The target is adenosylcobinamide kinase from Bacillota.

Target sequence: MAKNRGKMIFITGGARSGKSSWAEKLAANFGGKVTYIATCIPGDEEMVERVARHQARRPAEWQTIEEAHHPAQIIQRLDEPGRVFLLDCLTILLSNRLLAMEPVDREKRILNEVMELARISYDSLATVIIVSNEVGLGIVPGDPLSREYRDIIGRANQIVADYADKAYLCVAGIPVELKALAAKMDGPLSP

Starting minibinder sequence: GLEEEAKRHVLIAFFQLMDMGDFGHDDLNLFLENYRNSDEEAQELMEEMMRGVRSGRMTRREMREMMRELLRVFRELRERRRRQ

Folding the sequences together gives this model.
Amino acid sequence: MAKNRGKMIFITGGARSGKSSWAEKLAANFGGKVTYIATCIPGDEEMVERVARHQARRPAEWQTIEEAHHPAQIIQRLDEPGRVFLLDCLTILLSNRLLAMEPVDREKRILNEVMELARISYDSLATVIIVSNEVGLGIVPGDPLSREYRDIIGRANQIVADYADKAYLCVAGIPVELKALAAKMDGPLSP
Amino acid sequence: GLEEEAKRHVLIAFFQLMDMGDFGHDDLNLFLENYRNSDEEAQELMEEMMRGVRSGRMTRREMREMMRELLRVFRELRERRRRQ
């Protein structure tokens, strides 16, 4: 059964890019039991409303689990063929982890956690869809703390995208699969 | 120190709330203009917010409300600077 692993899909984009809508369409199209992993802050009314709206359309197909810190454990525990995990979202997960961690080696530790999440997601028998924000937060480049945060998000996105079977960038409601278009280092770089 | 960590925590919390749609770029500009050059009231709010966030018990509503209060203080600081 070593070749029975599910697909790992990474989806990124800016605010109002259509990334959540695309992720939800993909999850629904796989047709299995969908486990929605919400990384929201406690009392996130908009996330609760979003989940309720989707459950009203397809209530038997969606399970919601709130897990602000350790979604990889949820994936491991519930791993089975035909299940679809939708992790919404990596960016909020990272901020939750950064806010909870002590300062010592914080960046190294969080990137190790991201690596573990990516590995578990890739090896899962289920399909795992991970949503993240593009690193274009409108942050002023000269602000050191803003740059530090942006760099961590960017490195985390690279780790997850590297493991993923498919990586989508959503722009203006249009999903583009990046790995099919990715540049290759097969020969000399030319003008 | 504790002062710098409070600023880092509040900045990360602000970006988290922005990502959820609670604040926009005008709020970010106000925040960035003032959080390093704040007064004692602002610094105390940032430290209180850091303690709440680290406890793991602060809700999104509570974070949003504390952030709104911090931004009110920053608006007052900006207005005082403009009068001078």
């Amino acid at each position: 059964m070593a070749k029975n692993r599910g697909k790992m899909i990474f989806i990124t984009g800016g605010a109002r890019s259509g990334k959540s809508s695309w992720a939800e369409k993909l999850a629904a199209n796989f047709g299995g039991k969908v486990t929605y992993i919400a990384t929201c802050i406690p009392g996130d009314e908009e996330m609760v409303e979003r989940v309720a709206r989707h459950q009203a359309r397809r209530p038997a197909e969606w399970q919601t689990i709130e897990e602000a810190h350790h979604p990889a454990q949820i994936i491991q525990r519930l791993d089975e063929p035909g299940r679809v995990f939708l992790l919404d979202c990596l960016t909020i997960l990272l901020s939750n982890r950064l806010l909870a961690m002590e300062p010592v080696d914080r960046e190294k530790r969080i990137l190790n956690e991201v690596m573990e999440l990516a590995r578990i997601s890739y090896d899962s028998l289920a399909t795992v869809i991970i949503v993240s924000n593009e690193v274009g937060l409108g942050i002023v480049p000269g602000d050191p703390l803003s740059r530090e945060y942006r760099d961590i998000i960017g490195r985390a996105n690279q780790i997850v995208a590297d493991y993923a079977d498919k990586a989508y960038l959503c722009v203006a409601g249009i999903p583009v699969e990046l790995k099919a278009l990715a540049a290759k280092m097969d020969g000399p770089l030319s003008p | 120190g504790l002062e710098e960590e409070a600023k880092r925590h509040v900045l990360i919390a602000f970006f988290q709330l922005m990502d959820m749609g609670d604040f926009g770029h005008d709020d970010l500009n106000l925040f960035l203009e003032n959080y390093r050059n704040s007064d004692e009231e602002a610094q105390e709010l940032m430290e209180e917010m850091m303690r709440g966030v680290r406890s793991g018990r602060m809700t999104r509503r509570e974070m949003r409300e504390m952030m709104r209060e911090l931004l009110r203080v920053f608006r007052e600081l900006r207005e005082r600077r403009r009068r001078q």

All structures and outcomes here are computed rather than measured, and real binding may differ.

## Mutant 1: positions 13 and 60

The model suggests that changing alanine 13 to glutamate and arginine 60 to isoleucine leaves affinity far lower than before. In the starting binder, Ala13 grazes the target's Leu99 and Arg60 forms a salt bridge with its Asp44. The mutant cannot be placed reliably, so neither edit can be singled out. The starting design remains the reference, on which edits are made and judged.

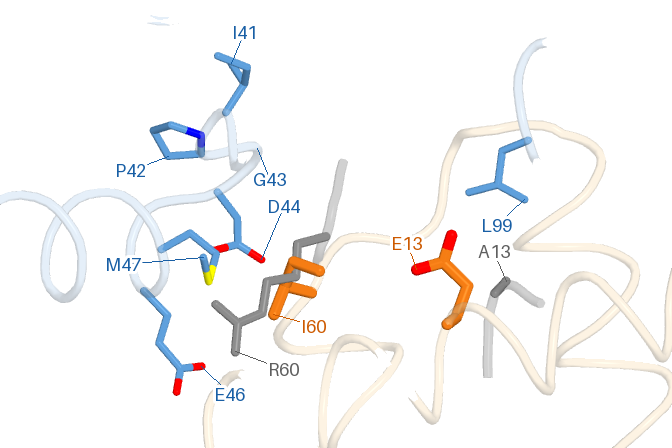
Alanine 13 to glutamate and arginine 60 to isoleucine, with old side chains gray, new ones orange, and target residues including Asp44 and Leu99 blue. Each close-up shows one of several predicted models, with close polar atoms joined by dashes; the text follows the consensus of the predictions, so the two can differ.

## Mutant 2: position 5

Should the binder carry glutamate 5 to glutamine, its affinity is predicted to fall sharply. Glu5, on helix 1, pairs with the target's Arg106. Removing the charge plausibly weakens this anchor, though the mutant's placement is too uncertain to confirm it.

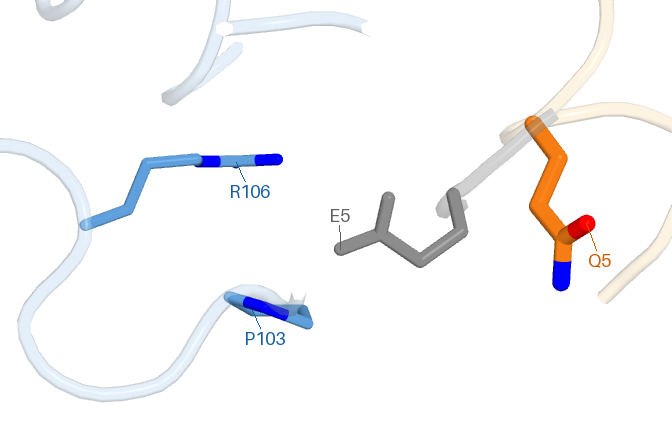
Glutamate 5 to glutamine, with target Pro103 and Arg106.

## Mutant 3: positions 13 and 19

Per the model, changing alanine 13 to valine and aspartate 19 to leucine probably boosts affinity. Both old residues, on helix 1, only skim the target. Val13 now rests against target Leu99, and Leu19 against Thr91, Ile92 and Asn133. Added nonpolar contact may explain the gain, and both edits enter the reference.

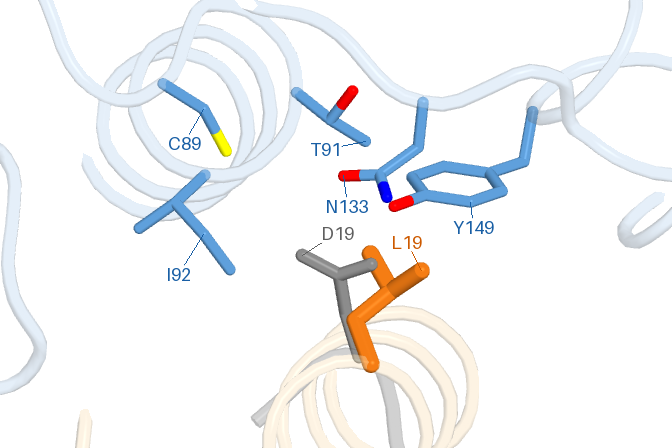
Aspartate 19 to leucine, with target Thr91, Ile92 and Asn133.

## Mutant 4: positions 32 and 35

The model suggests that leucine 32 to phenylalanine with tyrosine 35 to valine leaves affinity lower. Phe32, on helix 2, makes firmer contact with target Asp143, but Val35 in the following loop cannot keep tyrosine's hydrogen bond to that residue. This loss may outweigh the gain, and neither edit is kept.

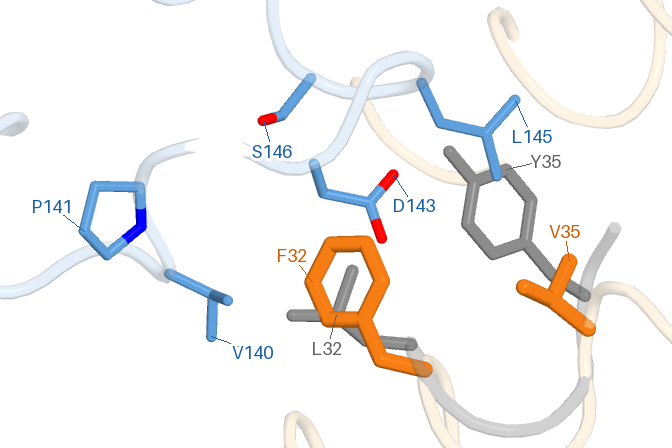
Leucine 32 to phenylalanine and tyrosine 35 to valine, with target Asp143 and Leu145.

## Mutant 5: position 16

Should the binder carry glutamine 16 to methionine, its affinity is expected to rise. This helix 1 position gives up a hydrogen bond to target Asn96, keeps its contacts with Ile41, Ile92 and Ser95, and reaches Leu99. A flexible nonpolar chain seems to suit these largely hydrophobic surroundings better than an amide. Met16 joins the reference.

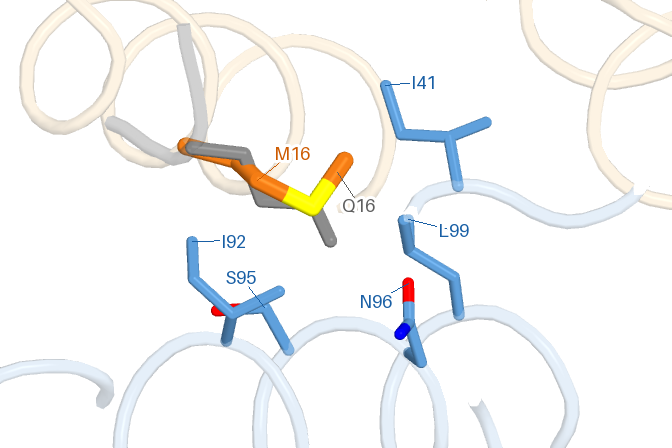
Glutamine 16 to methionine, with target Ile92, Asn96 and Leu99.

## Mutant 6: positions 32, 35 and 60

Per the model, combining leucine 32 to glutamate, tyrosine 35 to proline and arginine 60 to isoleucine probably lowers affinity greatly. The binder shifts, Glu32 hardly meets the target, and Pro35 loses the hydrogen bond to target Asp143. Ile60 trades target Ile41 and Asp44 for Cys40. Any of these could contribute.

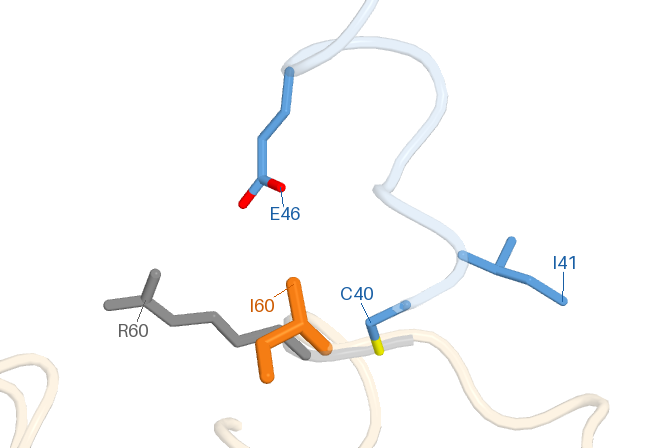
Arginine 60 to isoleucine, with target Cys40 and Ile41 and the old binder overlaid on the new pose.

## Mutant 7: positions 12, 36 and 60

The model suggests that isoleucine 12 to valine, arginine 36 to lysine and arginine 60 to methionine together leave affinity much lower. In a shifted pose, Val12 retains hydrophobic partners, but Lys36 lets go of target Asp143 and Met60 leaves target Asp44. Losing arginines beside these acidic residues may be the cost.

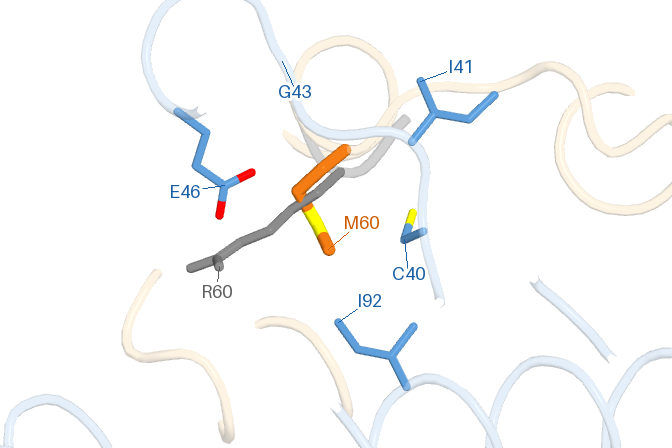
Arginine 60 to methionine, with target Cys40, Ile41 and Ile92 and the old binder overlaid on the new pose.

## Mutant 8: positions 8 and 32

Should the binder carry arginine 8 to glutamine and leucine 32 to lysine, its predicted affinity drops steeply. Gln8 still lies against target Leu145 but lacks arginine's salt bridge to Glu148. Position 32 is marginal before and after, so suspicion falls more on the lost charge pair.

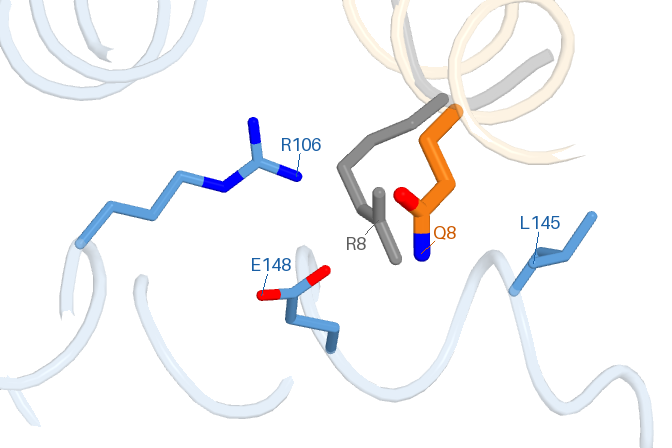
Arginine 8 to glutamine, with target Arg106, Leu145 and Glu148.

## Mutant 9: positions 11 and 59

Per the model, leucine 11 to isoleucine with threonine 59 to histidine probably lowers affinity substantially. Position 11 moves from target Leu145 and Ser146 to Pro141 and Asp143, while His59 hydrogen-bonds to the backbone of target Ile41. The binder's His9 and Met16 lose interactions with target Leu99, hinting that helix 1 sits less well.

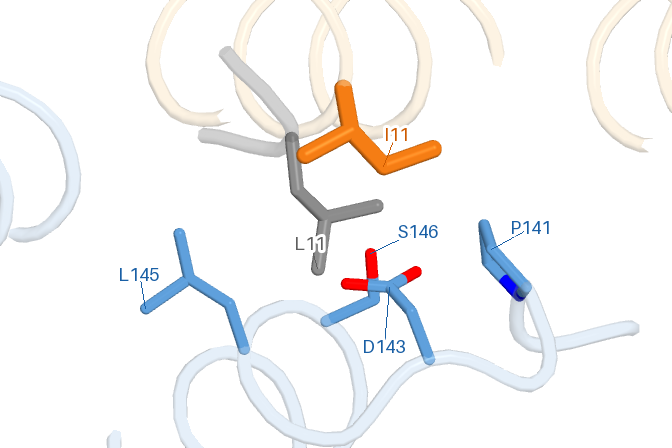
Leucine 11 to isoleucine, with target Pro141, Asp143, Leu145 and Ser146.

## Mutant 10: positions 11, 32 and 60

The model suggests that leucine 11 to phenylalanine, leucine 32 to arginine and arginine 60 to methionine leave affinity far below the reference. Phe11 adds target Tyr149, and Arg32 hydrogen-bonds to the backbone of target Gly138. Met60, however, comes away from the target, a loss the new contacts may not repay.

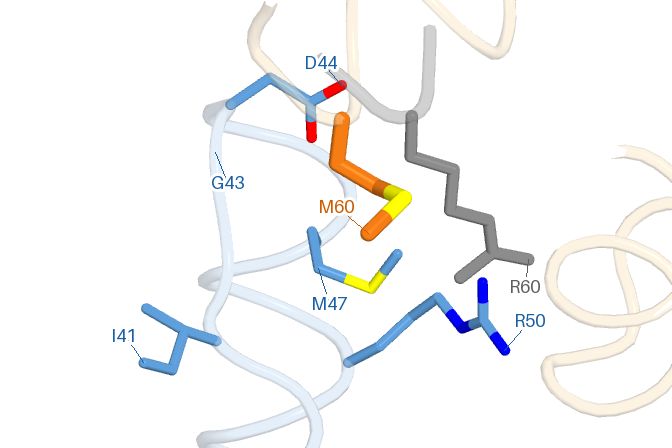
Arginine 60 to methionine, with target Ile41, Asp44 and Arg50.

## Mutant 11: positions 8 and 36

Should the binder carry arginine 8 to glutamine and arginine 36 to glutamine, its affinity is expected to fall markedly. Gln8 swaps the salt bridge with target Glu148 for a hydrogen bond to Arg106, and Gln36 only brushes target Asp143. Neutral amides seem poor substitutes for arginine along this acidic stretch.

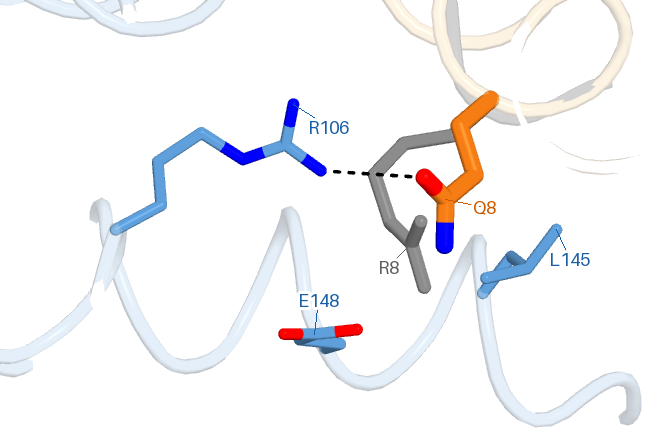
Arginine 8 to glutamine, with target Arg106 and Glu148.

## Mutant 12: positions 12 and 19

Per the model, isoleucine 12 to valine with leucine 19 to methionine probably leaves affinity about where it was. Val12 loses target Leu98 and Met19 loses target Ile92, but both stay nonpolar and keep their other partners, which may explain the tolerance. The reference is unchanged.

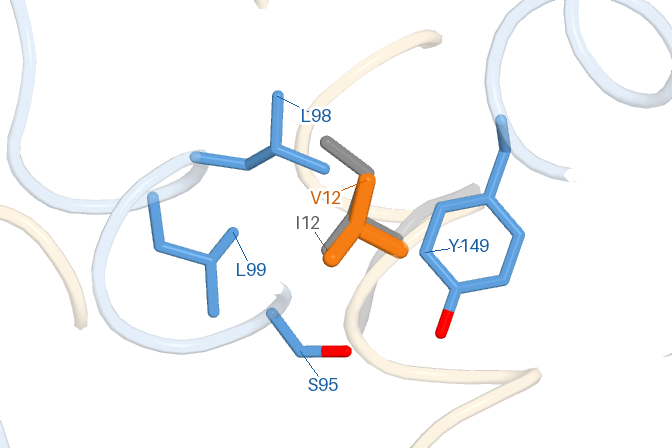
Isoleucine 12 to valine, with target Leu98, Leu99 and Tyr149.

## Mutant 13: positions 5 and 11

The model suggests that glutamate 5 to glutamine with leucine 11 to isoleucine leaves affinity far lower. Ile11 keeps leucine's partners, whereas Gln5 loses target Pro103 and the salt bridge to Arg106. Together with mutant 2, this implies that the current pose depends on Glu5.

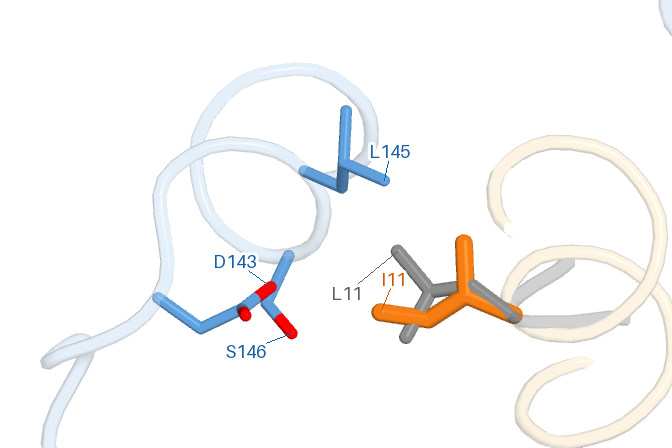
Leucine 11 to isoleucine, with target Leu145 and Ser146.

## Mutant 14: positions 11, 15 and 18

Should the binder carry leucine 11 to isoleucine, phenylalanine 15 to serine and methionine 18 to glutamate, its affinity is predicted to rise. Ile11 adds target Asp143, and Ser15 hydrogen-bonds to target Ser146, where the ring only rested. Glu18 forms a salt bridge with target Arg150, whereas methionine had no stable partner.

The binder shifts and Glu5 parts from target Arg106, so the new polar pairs may replace that anchor. All three edits enter the reference, their separate contributions unknown.

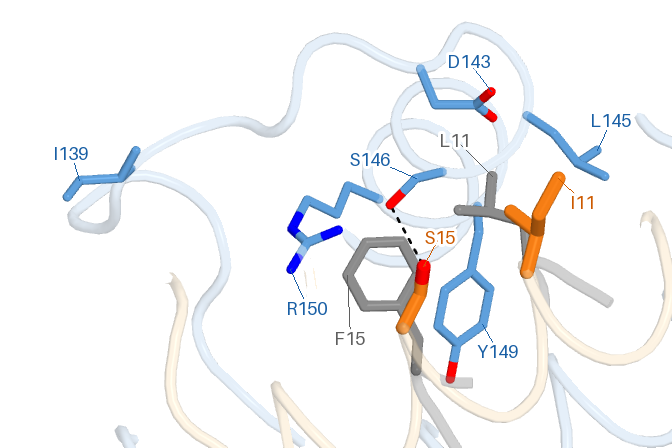
Leucine 11 to isoleucine and phenylalanine 15 to serine, with target Asp143, Ser146 and Tyr149.

## Mutant 15: positions 20 and 21

Per the model, methionine 20 to histidine with glycine 21 to glutamine probably lowers affinity severely. Met20 nestles against target Cys89, Thr91 and Ile92, and the backbone of Gly21 hydrogen-bonds to target Arg16. The mutant has no dependable placement. Histidine may fit poorly, or the loop after helix 1 may need glycine's flexibility.

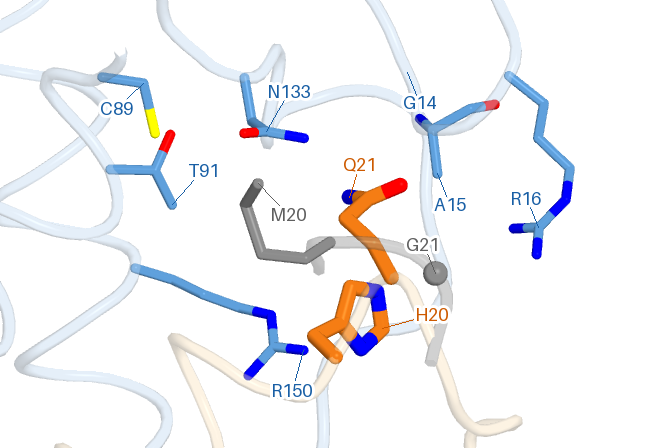
Methionine 20 to histidine and glycine 21 to glutamine, overlaid on the reference pose, with target Arg16, Cys89 and Thr91.

## Mutant 16: positions 32 and 59

The model suggests that leucine 32 to phenylalanine with threonine 59 to serine leaves affinity higher than before. Phe32 extends from target Asp143 to Pro141 and Ser146, while Ser59 stays against target Ile41. The broader ring is a plausible cause, though it is not tested alone. Unlike in mutant 4, it accompanies Tyr35 and a shifted pose. Both edits are kept.

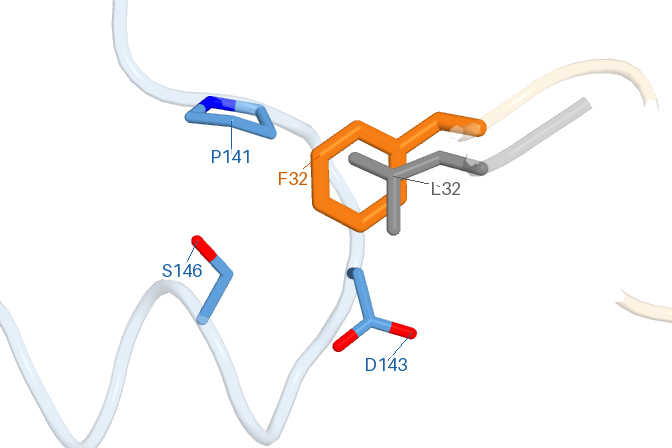
Leucine 32 to phenylalanine, with target Pro141, Asp143 and Ser146.

## The resulting design

The best design combines the edits of mutants 3, 5, 14 and 16, and its predicted affinity is far above that of the start.

Final sequence: GLEEEAKRHVIIVFSMLELMGDFGHDDLNLFFENYRNSDEEAQELMEEMMRGVRSGRMSRREMREMMRELLRVFRELRERRRRQ

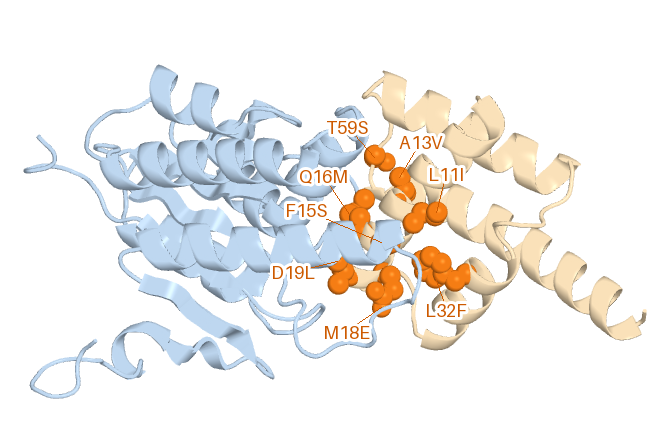
The final complex, with the target pale blue, the binder pale orange and the changed side chains as orange spheres.

## What this target wants

The predictions favor a nonpolar face on binder helix 1, with Ile12, Met16, Leu19 and Met20 covering the target around Thr91, Ile92, Leu99 and Tyr149. Methionine at 16 has the clearest support, since it improves the design on its own.

Around this core, they favor matched polar partners: binder Ser15 with target Ser146, Glu18 with Arg150, and Tyr35 and Arg36 with Asp143. An aromatic residue at binder position 32 appears to suit target Pro141 in the final pose, and the arginines of binder helix 4 meet target Asp44 and Glu45.

They disfavor replacing binder Arg8, Tyr35, Arg36, Arg60 or the Met20 and Gly21 pair, although that evidence comes from combined edits. They also disfavor neutralizing binder Glu5 while it pairs with target Arg106, a reminder to judge each side chain in the pose the binder currently adopts.